The target is UPF0102 protein SAMN05421779_104404 from Rhodospirillales.

Target sequence, possibly one domain of the protein: MIETPPTADSKGRRAENVAALTLRFLGWQIEARRFTSGRGSGAGEVDLVARKGPVLAFIEVKARPTTTEALEAVTADQRQRIARAAEGWIAKHPSDAQAQIRFDVIAVPASGRPLHLADAWRPEPEDSAKPRERWRGFAQNT

Starting nanobody, numbered sequentially along its chain: EVQLVESGGGLVQAGGSLRLSCVASGITISKHFMAWYRQPPGNERDWVATIFLSSIYYADSVKGRFTVSRDNAKNTLYLQMNSLEPEDTATYYCWDLRHMIWGQGTLVTVSS

Predicted complex (target, then binder):
Amino acid sequence: MIETPPTADSKGRRAENVAALTLRFLGWQIEARRFTSGRGSGAGEVDLVARKGPVLAFIEVKARPTTTEALEAVTADQRQRIARAAEGWIAKHPSDAQAQIRFDVIAVPASGRPLHLADAWRPEPEDSAKPRERWRGFAQNT
Amino acid sequence: EVQLVESGGGLVQAGGSLRLSCVASGITISKHFMAWYRQPPGNERDWVATIFLSSIYYADSVKGRFTVSRDNAKNTLYLQMNSLEPEDTATYYCWDLRHMIWGQGTLVTVSS
């Protein structure tokens, strides 16, 4: 196999592979990789679709050193495409309408272990009395 | 611009009933995945029910007591809550998966 210089696409594929392997090690089932739905401006896309228990997660993977940087790299347009992919998935798999749907980010640093931000861009309802803690680090409570 | 506005919450005695409404604008609710969630005081958000196309699903804790319906002419999602229990006390939210939008919520308090 001929090695090419890293590109954004090849770096992203390597990060995606690492994320998928890590998820499987931690008991997730990968339902799909690079899932797409629809066409044109209505198309949806997401890096990984994974299941663990009642949770069906639509996961974007970023080659970044921290979850904060990975989350910042997911643009508003990309979040919309991921949401369209999730709806398209459930249209094809109707029983998944009962799943706990979650949008996650996995940061894959150049070295060190992947970091999983569960529930990354579900806007919290406004609650000035008590901010909610979001999941940080890999595999829940590392 | 997509907006969801919940209403119909209030104080009710155990065993009572309430109907919540979620009025949508900027989205046609009959074509999209919609859900009800609730957040009990001091706790995390819990899934309550989902409606998408012809599919309707309920959390085990509300099956048989809660019913989801739509009025497509009013672009409104309903949650009929019967046989209410104190454990049903929460702020109830409707949710649109496609745009990842919540409403502001409506508080339901069930007294014993």

Every structure and binding outcome described here is a computational prediction, not a measurement.

Trial 1 pairs p.Phe33Tyr in CDR1 with p.Ile56Thr in CDR2, and this form is predicted to perform better against the target than the starting design. Tyr33 keeps the phenylalanine's backbone hydrogen bond to target Glu87 and its packing against target Glu87, Ile90, Ala97 and Ile101. It adds a hydrogen bond to the target's Ala97 backbone, presumably through its hydroxyl. Position 56 makes no lasting contact in either form.

The pose also shifts. Binder Trp95, Leu97 and Met100 reach target Ile101, Ala83 and Ile82, respectively, while binder His32 loses its hydrogen bond and packing with Glu87, and Trp102 its hydrogen bond to target Pro123. Tyrosine is the likelier contributor, but neither replacement is tested alone. Both enter the current lead.

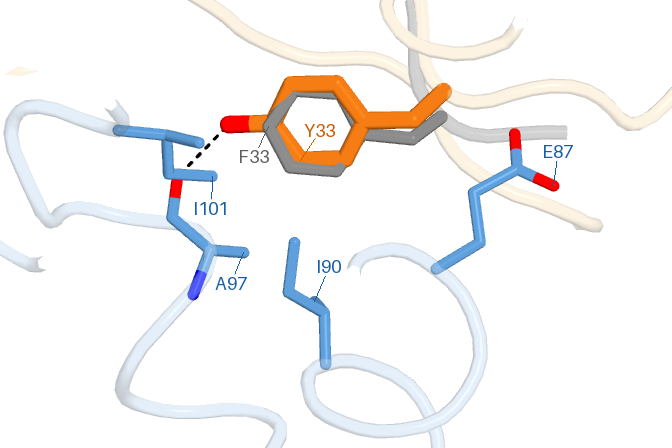
The p.Phe33Tyr site beside target Glu87, Ile90, Ala97 and Ile101, with the old side chain gray, the new one orange and target residues blue. Each close-up shows one of several predicted models, with close polar atoms joined by dashes; the description keeps to bonds found in a majority of the models.

Trial 2 combines p.Phe52Tyr in CDR2 with p.Leu97His in CDR3. The variant's predicted grip is far looser than before, with no reliable pose. In the current lead, Phe52 lies against target Glu87, Ile90 and Ala91, while Leu97 nestles between helix residues Ala83, Ala86 and Glu87 and strand residues Ile101 and Phe103. Both replacements bring polar groups to largely nonpolar surfaces, so either could be responsible.

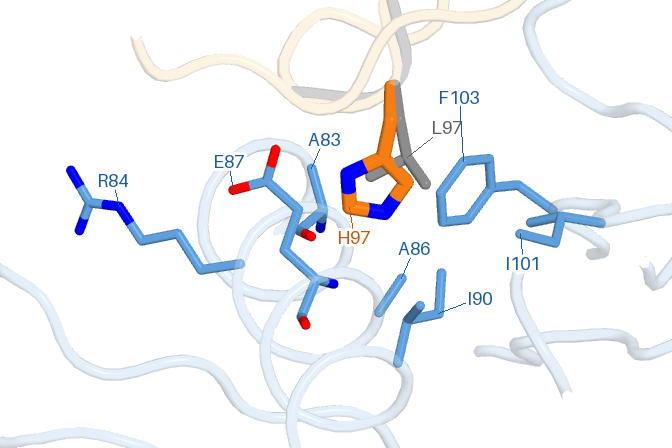
The p.Leu97His replacement, overlaid on the earlier pose, among target residues including Ala86, Glu87, Ile101 and Phe103.

In trial 3, p.Tyr57Trp in CDR2 and p.Met100Lys in CDR3 are predicted to reduce affinity sharply relative to the current lead. No dependable complex emerges. Tyr57 normally covers target Ala97 and Gln98, where tryptophan may be too bulky. Met100 sits among target Arg79, Ile82, Ala83, Phe103 and Trp121, where lysine would place a positive charge in a mostly hydrophobic site beside an arginine. The two effects cannot be separated.

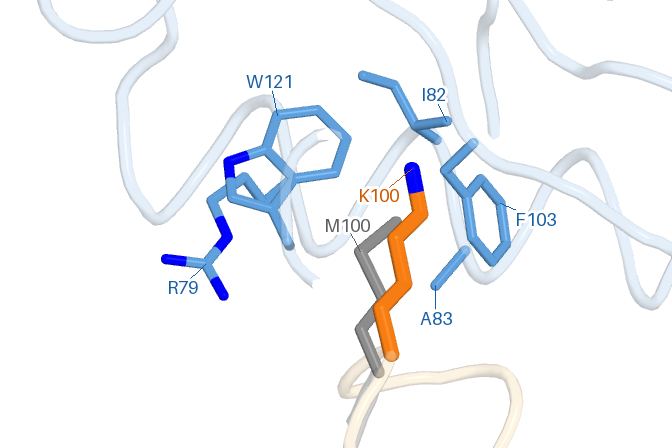
The p.Met100Lys replacement, overlaid on the earlier pose, with target Arg79, Ile82, Ala83, Phe103 and Trp121.

Trial 4 introduces p.Phe52Leu and p.Ser54Asp, both in CDR2. This form is predicted to perform far worse than the current lead and cannot be placed reliably. Leucine is hydrophobic but lacks the flat ring that spans target Glu87, Ile90 and Ala91. Ser54 has no regular target contact, although an added negative charge there could also matter.

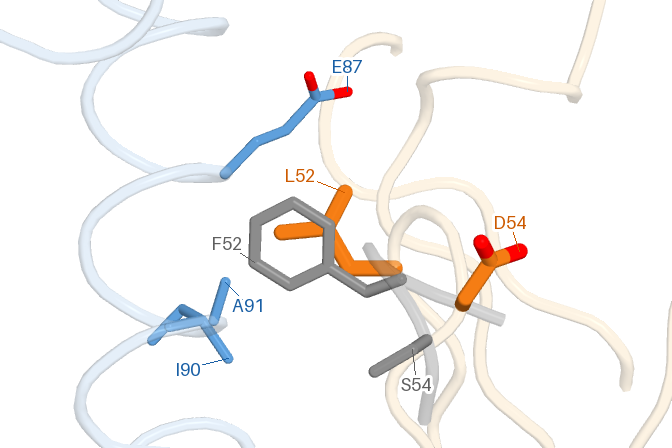
The p.Phe52Leu and p.Ser54Asp replacements, with target Glu87, Ile90 and Ala91.

Trial 5 tests p.Tyr57Val alone. The modelled grip is much looser than the current lead's, and the binding pose becomes uncertain. A short, branched valine probably cannot reach across target Ala97 and Gln98 as the tyrosine ring does.

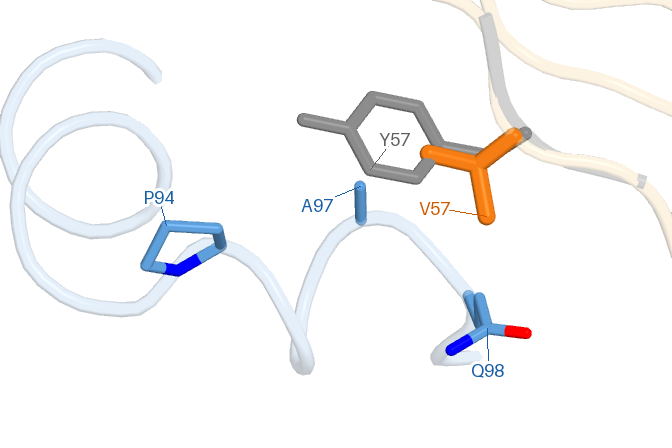
The p.Tyr57Val replacement, overlaid on the earlier pose, near target Pro94, Ala97 and Gln98.

In trial 6, the CDR1 replacements p.His32Asn and p.Tyr33Met are predicted to lower affinity greatly, leaving no trustworthy pose. His32 only grazes target Glu87 in the current lead, whereas Tyr33 packs extensively and bonds to the target's Ala97 backbone. Methionine offers neither ring nor hydroxyl, making it the likelier cause, though the pairing leaves this open.

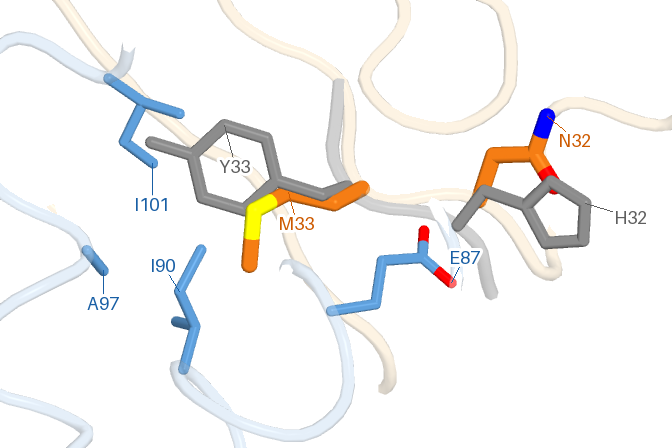
The p.His32Asn and p.Tyr33Met replacements, overlaid on the earlier pose, with target Glu87, Ile90, Ala97 and Ile101.

Trial 7 joins p.Thr50Val in CDR2 to p.Arg98Asn in CDR3. Against the target, this form is expected to perform far worse than the current lead, and its placement is unresolved. Thr50 only brushes target Ala97, and valine is similar in size. Arg98, however, lies along target Glu87 and forms a salt bridge with it, which neutral asparagine cannot reproduce. That loss is a plausible explanation.

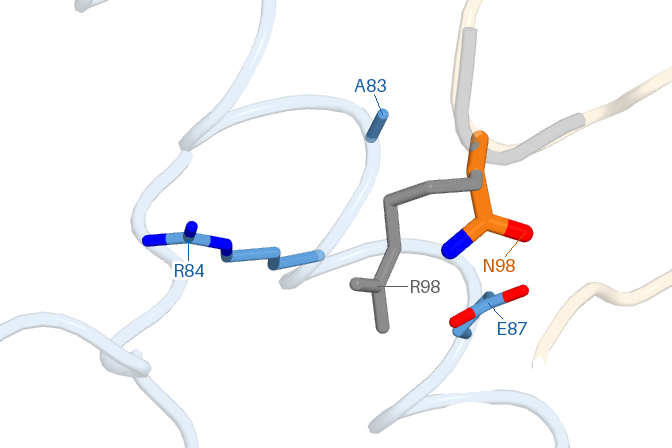
The p.Arg98Asn replacement, overlaid on the earlier pose, near target Ala83, Arg84 and Glu87.

Trial 8 makes the single replacement p.Arg98Lys, and the predicted grip is far looser than the current lead's. Lysine still rests against target Glu87, but the salt bridge disappears. Positive charge alone therefore seems insufficient here: the reach and geometry of arginine's guanidinium group probably matter.

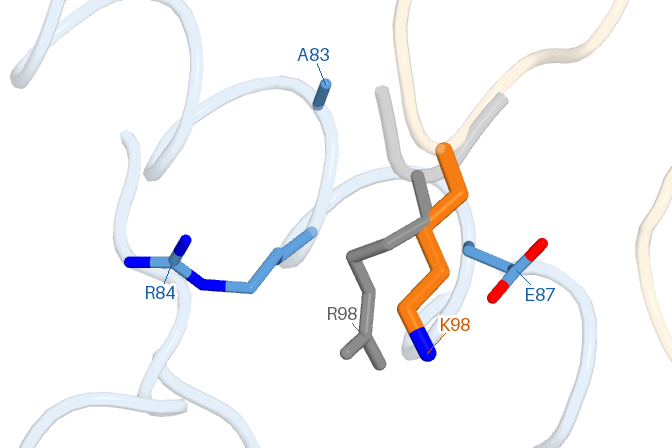
The p.Arg98Lys replacement beside target Ala83, Arg84 and Glu87.

In trial 9, p.Thr50Tyr and p.Leu97Ile are predicted to cut affinity steeply, and no credible binding mode is found. Tyrosine may crowd the spot where threonine skims target Ala97. Isoleucine branches closer to the backbone than leucine and may fit poorly between the target's helix and its Ile101 and Phe103. Either could account for the result.

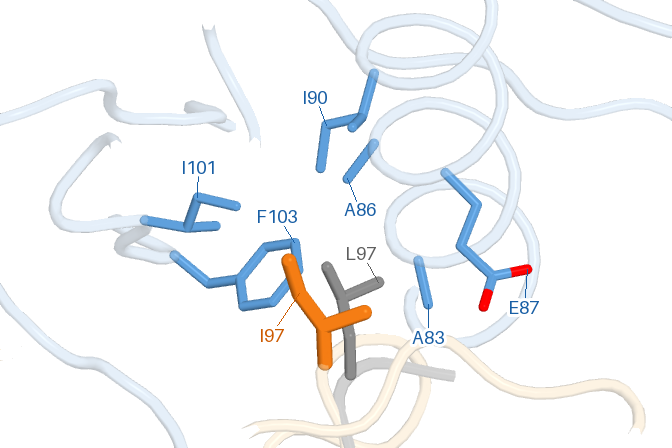
The p.Leu97Ile replacement, overlaid on the earlier pose, among target residues including Ala86, Glu87, Ile101 and Phe103.

Trial 10 examines p.Phe52Asn alone. This form is predicted to perform much worse than the current lead, without a well-defined pose. Small, polar asparagine is a poor substitute for a ring covering target Ile90 and Ala91. Together with the paired tyrosine and leucine variants, this suggests that the site favors a nonpolar aromatic side chain.

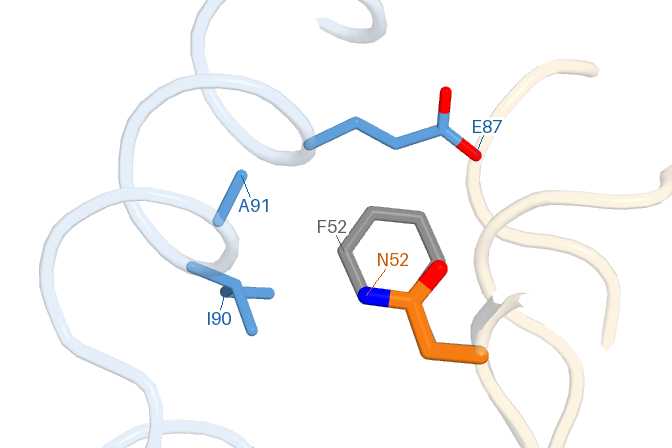
The p.Phe52Asn replacement, overlaid on the earlier pose, with target Glu87, Ile90 and Ala91.

Trial 11 introduces p.His32Arg in CDR1, and the variant's computed grip is tighter than the current lead's. Where histidine hardly meets target Glu87, the longer, positively charged arginine lies against it and forms a salt bridge. This apparently outweighs a lost contact between binder Leu97 and target Ala83. Arg32 joins the current lead.

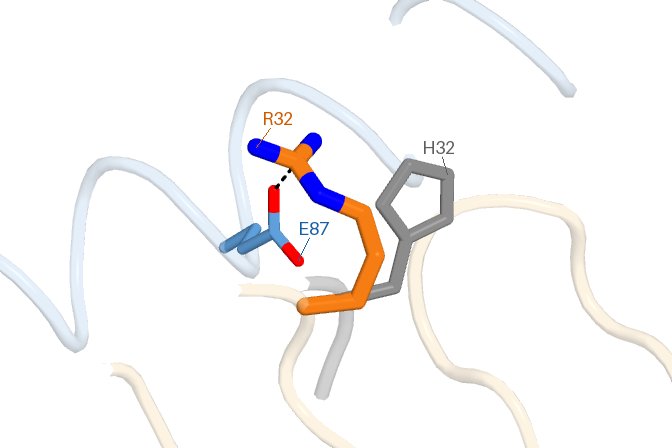
The p.His32Arg replacement beside target Glu87.

In trial 12, p.Thr50His is predicted to reduce affinity greatly compared with the current lead. Unlike threonine, histidine presses against target Ala97 and hydrogen-bonds to its backbone. However, binder Tyr33 loses both its bond and its packing there, and framework Trp47 loses target Gln98. New contacts from binder Trp95, Arg98 and Trp102 to target Pro123, the Gly42 backbone and Pro125, respectively, do not compensate. The larger side chain seems to gain its contact by displacing more valuable ones.

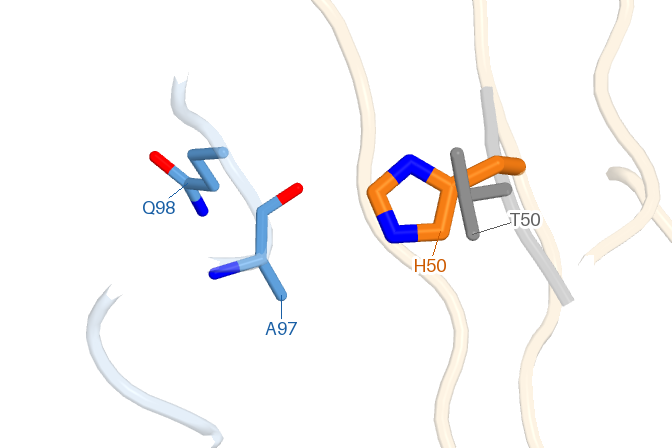
The p.Thr50His replacement near target Ala97 and Gln98.

Trial 13 combines p.Met34Thr in CDR1 with p.Thr50Ser, and this form is predicted to perform better than the current lead. Position 34 has no persistent target contact in either form, and serine brushes target Ala97 just as threonine does. The contacts do not explain the gain, nor can it be assigned to one replacement. Both are carried forward.

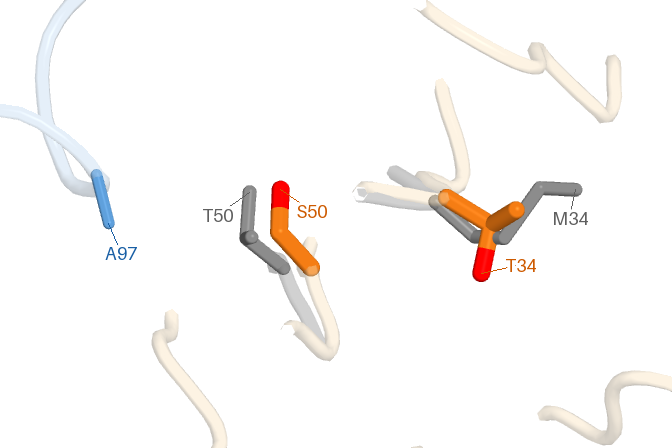
The p.Met34Thr and p.Thr50Ser replacements, with target Ala97.

Trial 14 makes the replacement p.Ser50Pro, and the predicted grip is looser than before. Proline grazes target Gln98 as well as Ala97, and the pose shifts. Framework Arg45 gains target Pro125, but binder Trp95 loses target Ile101, and binder Asp96 approaches the like-charged Glu87. Proline's rigid backbone may be tilting the nanobody into a less suitable position. Serine stays.

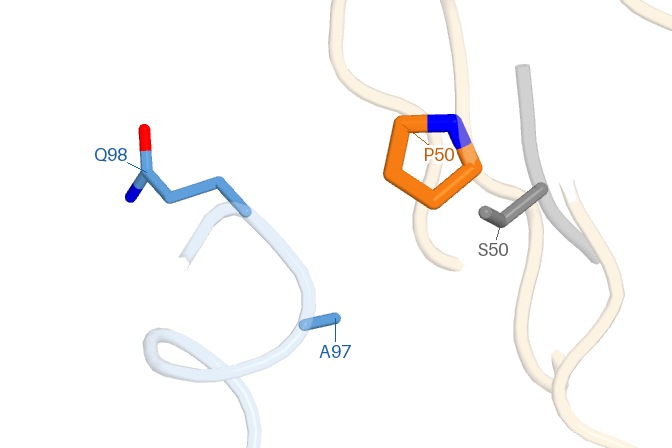
The p.Ser50Pro replacement near target Ala97 and Gln98.

In trial 15, p.Lys31Ser in CDR1 is predicted to roughly preserve the current lead's affinity. Lysine has only a marginal contact with target Glu87, and serine has no steady one, suggesting that this position contributes little. The current lead keeps Lys31.

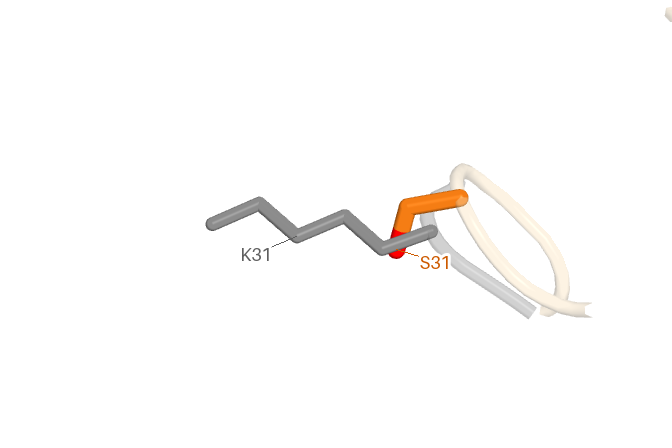
The p.Lys31Ser replacement, with no target residue close enough to be drawn.

The best design overall comes from trial 13 and carries p.His32Arg, p.Phe33Tyr, p.Met34Thr, p.Thr50Ser and p.Ile56Thr. It is predicted to bind far better than the starting nanobody, with a confidently modelled interface.

Its sequence is: EVQLVESGGGLVQAGGSLRLSCVASGITISKRYTAWYRQPPGNERDWVASIFLSSTYYADSVKGRFTVSRDNAKNTLYLQMNSLEPEDTATYYCWDLRHMIWGQGTLVTVSS

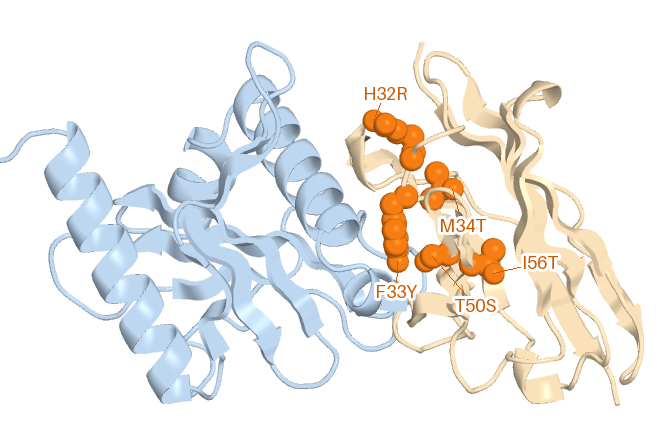
The final complex, with the target pale blue, the binder pale orange and side chains that differ from the start shown as orange spheres.

The predictions favor a binder that engages target Glu87 through salt bridges from arginines at positions 32 and 98 and a backbone hydrogen bond from position 33. Around this anchor they favor aromatic cover: Tyr33 against target Ile90, Ala97 and Ile101, Phe52 over Ile90 and Ala91, and Tyr57 over Ala97 and Gln98. In CDR3, hydrophobic Trp95, Leu97 and Met100 occupy the surface formed by target Ile82, Ala83, Ala86, Ile101, Phe103 and Trp121, although none is tested individually. Framework Arg45, Trp47 and Trp102 complete the rim.

Position 50 appears best kept small, as serine or threonine. The predictions disfavor histidine or proline there, lysine at 98, and small side chains in place of the rings at 52 and 57. With less certainty, they also disfavor polar or charged residues at binder positions 97 and 100.